Scientist: The surface this minibinder covers on transcription elongation factor GreA, from Chloroflexota, runs from a hydrophobic patch among strands and loops to a helix rich in charged residues.

The target sequence is: MVEERMILTQVGYDKLNNELQNLQTELREVIEELGDTHDDEGVGDSAQYSLATERERLQERVDYLKHVLVTAEVVDHAPTDTVSVGNRITVEEKDGEVFSFDLISQAEIINGRRGVSNESPVGRALIGHKVGDKVKAETPDGMVKYIVLTIEEIPEE

The starting binder is: SLRRIFRRQRRLFYFLFPSEIFQEWLKENPGLFEGEEEFSDEDWEELYDEFLRYMQRRAEREARRQ

Backbone model:
């Protein structure tokens, strides 16, 4: 069985790491508040249950982000000679439609970053190709074809 | 943007997202795309947001098992 690795851009890693730090602070505050309400007879059972539920949700999110960050393979300076995670790609479809998108990791997609997943049919088909290549992507709805026009670094914010 | 170019098309999901997860979602939610010819732009945006949430929860479940 192959261990799953999470490919992330440096921007994606930094964003998730920052979110993890914020969540850990929030989790500490909830844990402290639970301790305070335990010692205070004026606080009702429903408030304690609400805090306990919040603690569990925060812990679940913290555990998830730790897993992603620990298993991450960070791509800091994505090369632009072939399509890879961290590139901004411009393609032409068969009817002449030209459009651009950022190829990013699935882990970044599910955490709110806009882009095309490296695990989508189109993303998988594009990886490894170079400018000028004709690329076929097989999808459940059929085959689609693209021509790679440009491969660029994604601009930093 | 890609959402504008692929407006009102399932094809956008195959462009953006892993098809295996999308197919799993369809199996768990039959009829999601019934009447899609009449969906508004807002209906399509809602579908995209719902699928993003589905993927997030799925990833959290898988991380717990490891």
């Amino acid at each position: 069985m192959v261990e799953e690795r999470m490919i992330l851009t440096q921007v994606g890693y930094d964003k998730l790491n920052n979110e993890l730090q914020n969540l850990q602070t929030e989790l500490r505050e909830v844990i402290e508040e639970l301790g305070d309400t335990h010692d205070d007879e004026g606080v009702g059972d429903s408030a304690q249950y609400s805090l306990a539920t919040e603690r569990e949700r925060l812990q679940e999110r913290v555990d998830y982000l730790k897993h992603v960050l620990v298993t991450a393979e960070v791509v800091d300076h994505a090369p632009t000679d072939t399509v890879s995670v961290g590139n901004r790609i411009t393609v032409e479809e068969k009817d002449g439609e030209v459009f651009s998108f950022d190829l990013i990791s699935q882990a970044e997609i599910i955490n709110g970053r806009r882009g095309v997943s490296n695990e989508s049919p189109v993303g998988r088909a594009l990886i490894g190709h170079k400018v000028g290549d004709k690329v076929k992507a097989e999808t459940p709805d059929g085959m689609v074809k693209y021509i790679v026009l440009t491969i660029e670094e994604i601009p930093e914010e | 943007s890609l959402r504008r170019i692929f407006r009102r098309q399932r094809r956008l999901f195959y462009f953006l997202f892993p098809s295996e997860i999308f197919q799993e979602w369809l199996k768990e939610n039959p009829g999601l795309f019934e009447g899609e010819e009449e969906f508004s732009d807002e209906d399509w945006e809602e579908l995209y947001d719902e699928f993003l949430r589905y993927m997030q929860r799925r990833a959290e479940r898988e991380a717990r098992r490891q």

Colleague: All the structures and outcomes here are computed predictions, not measurements. Each variant is built from, and compared with, the best design so far, the reference.

Scientist: Binder P18 rests on target Q106 and E119, and binder E60 on target Y64, near the target's own E60. True or false: P18→E with E60→D would favor binding.

Colleague: False; predicted binding is far worse. No reliable pose emerges, so new contacts are unknown. Repulsion from target E119 may contribute.

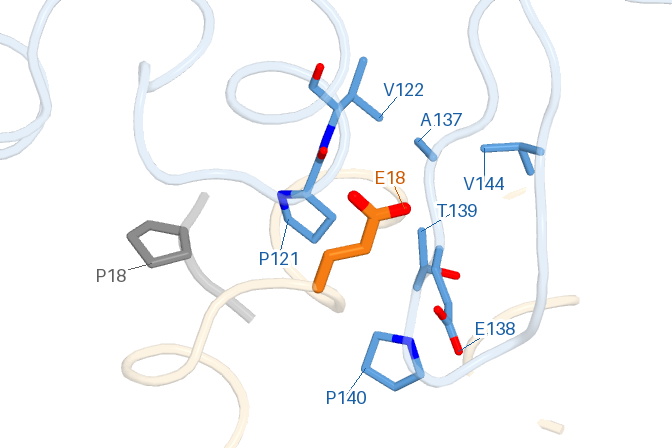
P18→E overlaid on the reference pose near target P121 and P140, with the old side chain gray, the new one orange and target residues blue. Only one of the repeated predictions is pictured each time, with dashes for its possible hydrogen bonds; a bond that most other predictions lack is treated as absent in the text.

Scientist: Binder Q56 grazes target R61, Y64, I110 and N111, while binder R57 lies near target R57. Does Q56→Y with R57→Y make a weaker or stronger partner?

Colleague: Much weaker, the prediction says. Binder Y56 packs more extensively and hydrogen-bonds to target R61's backbone, but Y57 finds no lasting partner. Binder E60 and A63 leave target Y64, and binder R64 loses its salt bridge, suggesting that added bulk displaces the helix.

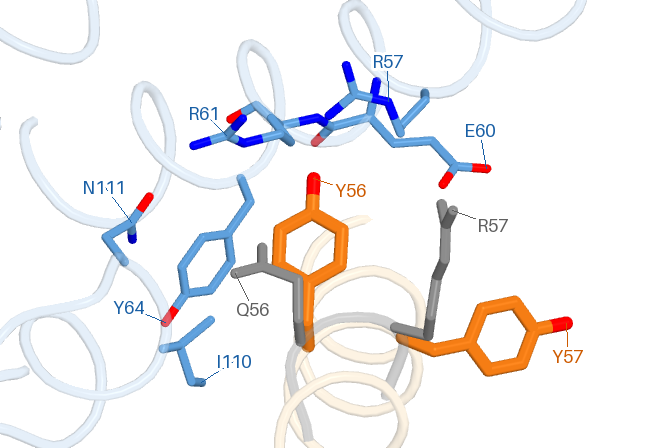
Q56→Y and R57→Y near target R61, Y64 and I110.

Scientist: Binder F17 touches target I109, and binder A59 target Y64. Does F17→Y with A59→V outperform the reference?

Colleague: No, it is predicted to underperform badly. The valine adds target I110, but the tyrosine loses I109 and neighboring binder P18 loses both partners. Perhaps a hydroxyl suits that hydrophobic contact poorly.

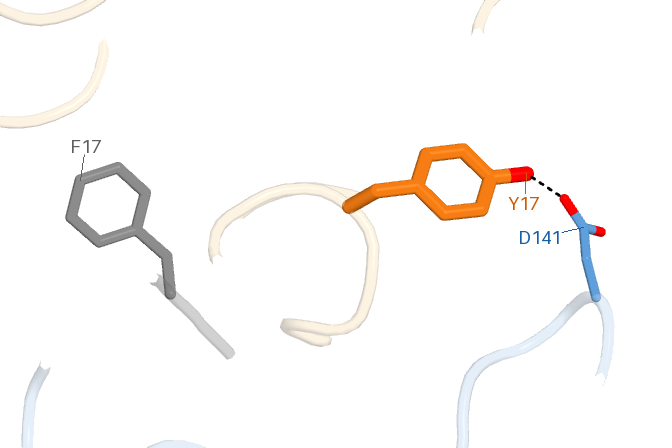
F17→Y with target D141, the old binder overlaid on the new pose.

Scientist: Binder S19 sits against target P121 and P140, and binder A63 against target Y64 and H67. Weaker or stronger with S19→A and A63→L?

Colleague: Stronger, as modelled, and this becomes the reference. Alanine keeps both prolines, leucine adds target D63, and binder E60 gains a salt bridge to target R57. A nonpolar side chain against the prolines and leucine's longer reach could each help.

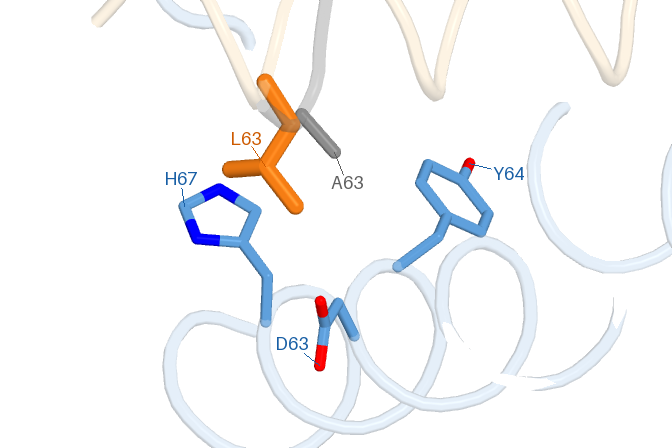
A63→L beside target D63, Y64 and H67.

Scientist: Binder Q23 touches target P140, while binder Y48 has no stable contact. Is Q23→E with Y48→R an upgrade or a downgrade?

Colleague: A predicted upgrade, so both mutations carry forward. Glutamate keeps P140. Arginine lies against target R114 despite their like charges, while binder E45 forms a salt bridge to R114 and binder L52 meets target I109. Those gains may outweigh the repulsion, though neither mutation is tested alone.

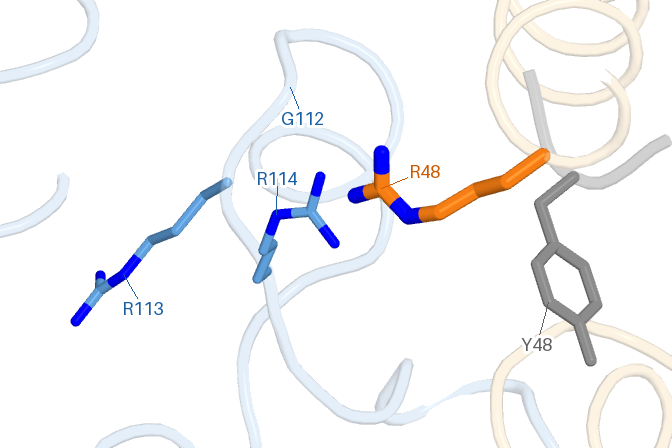
Y48→R near target G112, R113 and R114.

Scientist: Binder R48 now touches target R114, and binder L63 just target H67. What change in binding follows R48→Y with L63→R?

Colleague: None, or nearly none, is predicted, so the reference stays. Each replacement keeps its partner, suggesting some tolerance at both positions, unless opposing effects cancel.

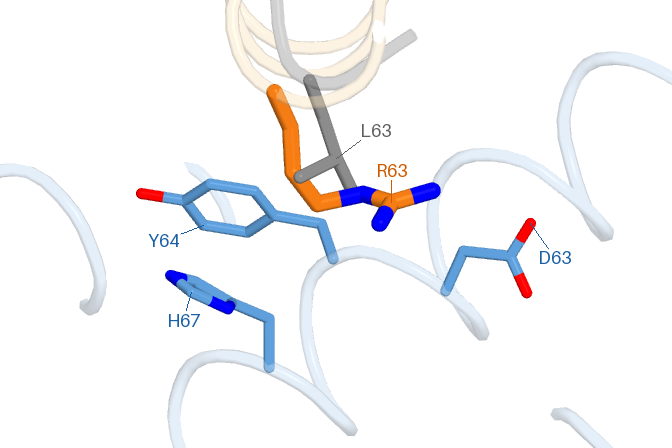
L63→R beside target D63, Y64 and H67.

Scientist: Binder L16 contacts target V116 and shares a backbone hydrogen bond with target S117. True or false: L16→V, with R48→F beside target R114, would favor binding.

Colleague: False; it is expected to disfavor binding. Valine keeps the hydrogen bond but loses V116, probably for lack of reach. Phenylalanine holds no contact, and binder E45's salt bridge disappears.

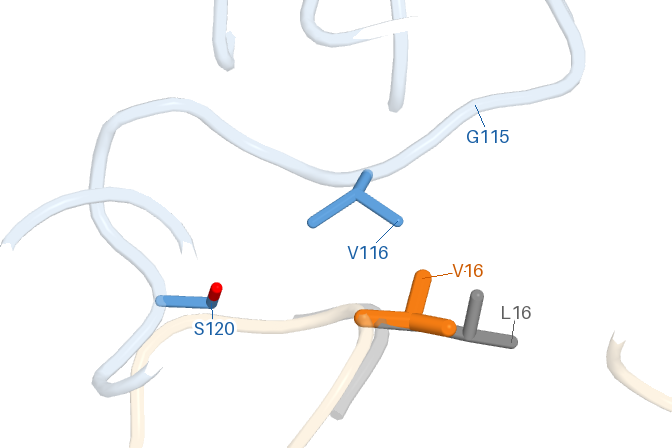
L16→V near target G115, V116 and S120.

Scientist: Binder P18 meets target Q106 and E119, and binder A59 target Y64. Is the variant with P18→Y and A59→I a weaker or stronger partner?

Colleague: Far weaker, by prediction, with no dependable pose to explain it. Both side chains grow, so crowding is one possibility.

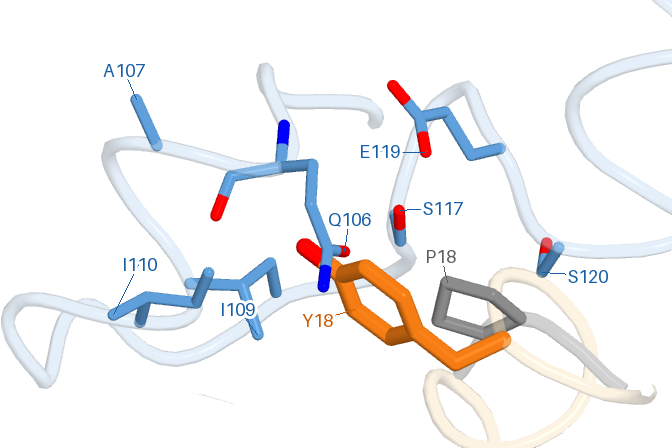
P18→Y overlaid on the reference pose near target Q106, S117 and E119.

Scientist: Binder I5 lies on target E97 and F99. Does I5→N, with P18→K beside target Q106 and E119, outperform the reference?

Colleague: No, it underperforms in the prediction. Lysine forms a salt bridge with E119 but leaves Q106, and asparagine loses both contacts. The charge pair apparently cannot make up for lost packing or proline's rigidity.

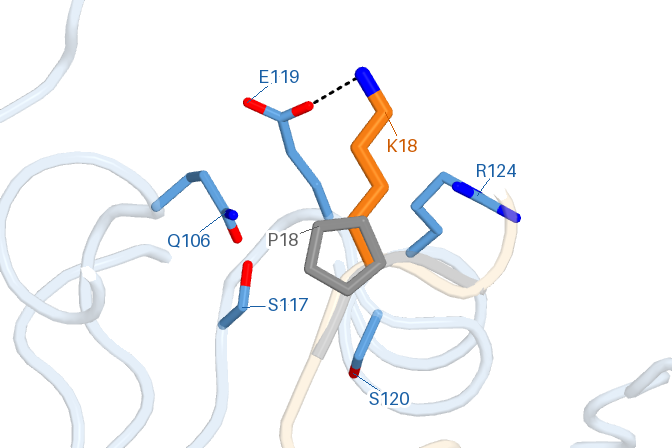
P18→K near target Q106, E119 and R124.

Scientist: Binder F6 touches target F99, and binder Q56 target R61 and I110. Weaker or stronger with F6→M and Q56→Y?

Colleague: Weaker, as computed. Tyrosine hydrogen-bonds to target N111 and R61's backbone, but methionine loses F99. As in the earlier Q56→Y variant, binder E60 approaches target D63, so repulsion may add to the cost.

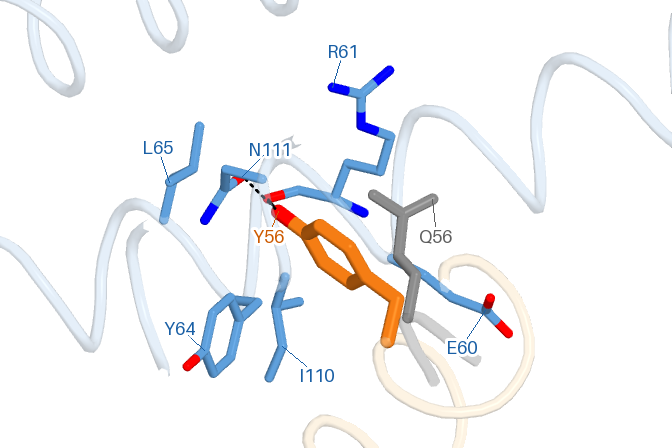
Q56→Y among target R61, Y64, I110 and N111.

Scientist: Binder E23 rests on target P140, and binder R48 on target R114. Is E23→A with R48→Y an upgrade or a downgrade?

Colleague: A large predicted downgrade. Tyrosine keeps R114, but alanine loses P140, and binder L2, I5 and Q56 shed contacts. Since R48→Y is tolerated alongside L63→R, suspicion falls on shortening position 23.

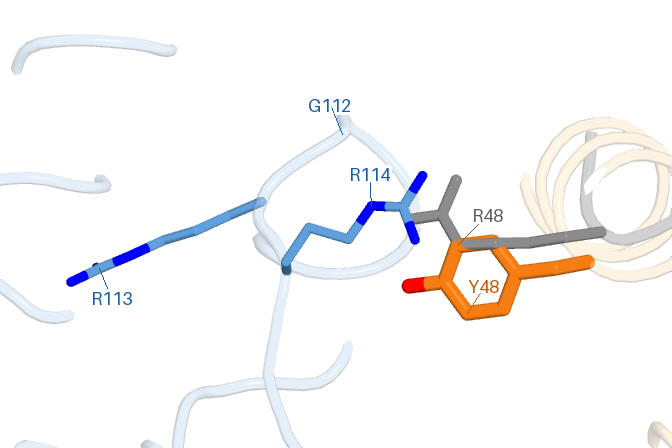
R48→Y near target G112, R113 and R114.

Scientist: Binder F6 and R48 contact target F99 and R114, respectively. What follows from F6→L with R48→A?

Colleague: Decline, and the predicted drop is steep. Both contacts vanish, along with binder E45's salt bridge. Leucine, like methionine, fails to hold F99, which suggests an aromatic ring matters there.

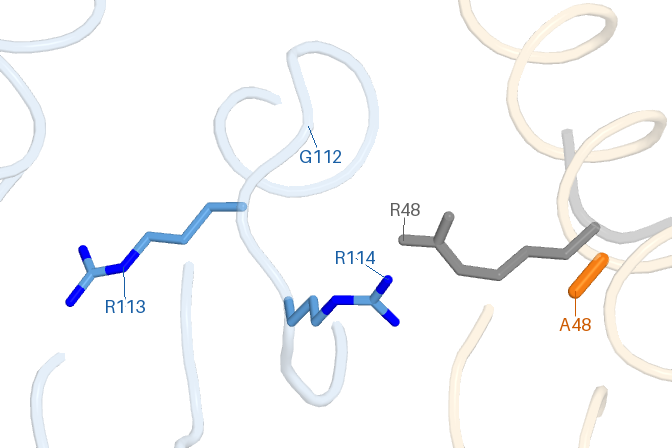
R48→A near target G112, R113 and R114.

Scientist: Binder L52 leans on target I109, and binder Q56 on target R61 and I110. True or false: L52→M with Q56→A would favor binding.

Colleague: False; modelled binding worsens. Methionine keeps I109 and adds target G112, but alanine only brushes glutamine's partners and is probably too short.

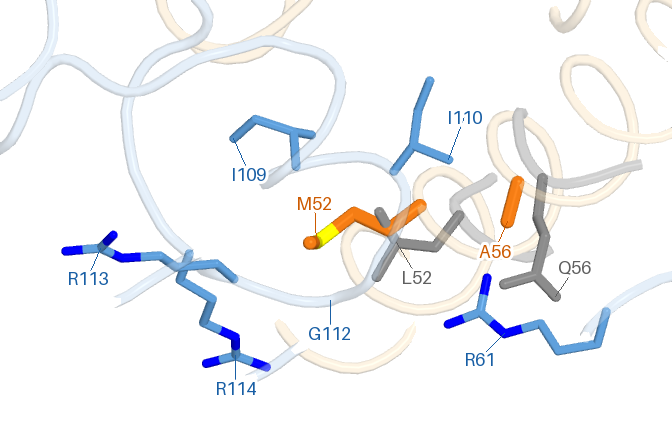
L52→M and Q56→A near target R61, I109, I110 and G112.

Scientist: Binder F15 nestles among target F99, F101, V116, V122 and Y146, while binder I21 skims target Q106. Does F15→Y with I21→R make a weaker or stronger partner?

Colleague: Much weaker, the prediction suggests. Tyrosine hydrogen-bonds to Y146 but loses F101, arginine finds no partner, and binder L2 and I5 come off target F99. The hydroxyl may disturb this largely nonpolar pocket.

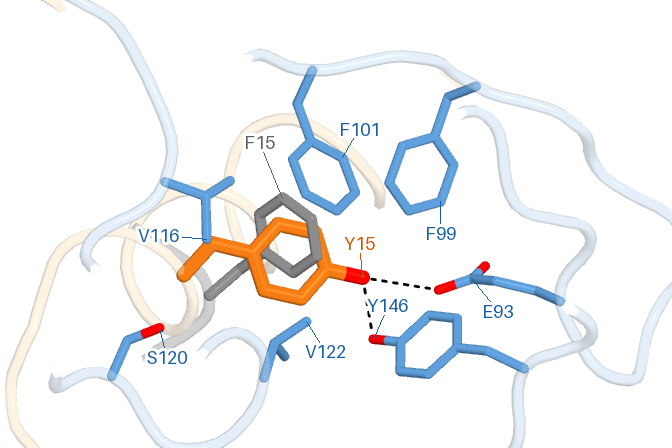
F15→Y among target F99, F101, V116, V122 and Y146.

Scientist: Binder Y14 covers target T139, P140 and D141, and binder E60 touches target E60 and R61. Does Y14→K with E60→K outperform the reference?

Colleague: No, it is predicted to fall far behind, and its pose is too uncertain to read. Lysines near acidic residues look attractive, but losing the ring's packing may cost more.

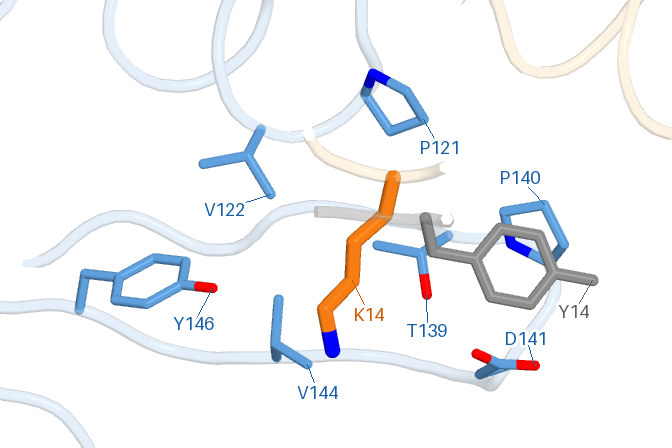
Y14→K near target T139, P140 and D141.

Scientist: Binder A19 sits on target P121 and P140, and binder A59 on target Y64. A verdict on A19→Q with A59→L?

Colleague: Decline, in predicted binding. Glutamine hydrogen-bonds to target R124 and, backbone to backbone, E119, while leucine adds target Q106 and I110. Yet binder positions 19 and 23 leave P140, and binder R48 and L52 lose their packing. The larger residues may shift how the binder sits.

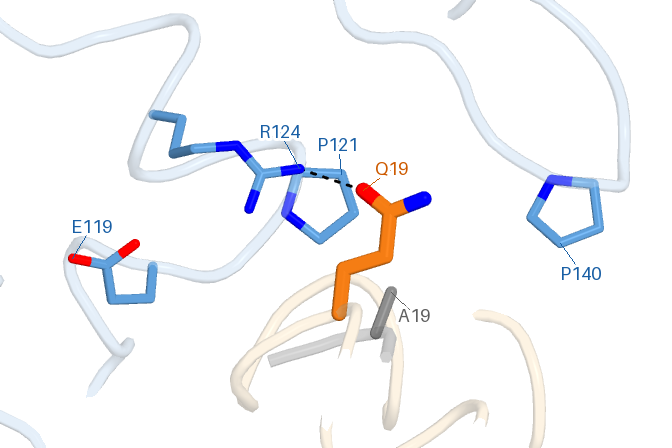
A19→Q near target E119, P121, R124 and P140.

Scientist: Which design is best overall?

Colleague: The one carrying S19→A, Q23→E, Y48→R and A63→L, predicted to bind far better than the start, with a confidently modelled interface.

Its sequence is: SLRRIFRRQRRLFYFLFPAEIFEEWLKENPGLFEGEEEFSDEDWEELRDEFLRYMQRRAERELRRQ

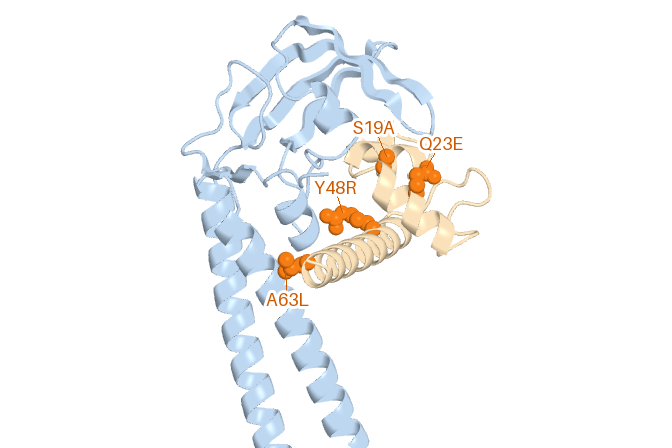
The final complex, with the target pale blue, the binder pale orange and side chains that differ from the start as orange spheres.

Scientist: What does this target want from a binder?

Colleague: The mutations come in pairs, so individual preferences are inferences. The predictions favor a hydrophobic center, with binder F15 in the pocket, I5 and aromatic F6 on target F99, L16 on target V116 and F17 on target I109. They favor proline at binder position 18 and, around target P140, a ring at 14, a small residue at 19 and a longer one at 23.

Along the binder's last helix, they favor E45 pairing with target R114, with arginine or tyrosine at 48. Nonpolar L52 and M55 cover target I109 and I110, followed by mid-sized glutamine at 56, small alanine at 59 and a long side chain at 63 against target H67. Binder R64 pairs with target E60.

They argue against adding hydroxyls at binder positions 15 and 17, enlarging 56 or 59, and trimming side chains that only just reach the target. Above all, they disfavor gaining a hydrogen bond or salt bridge at the expense of the central packing.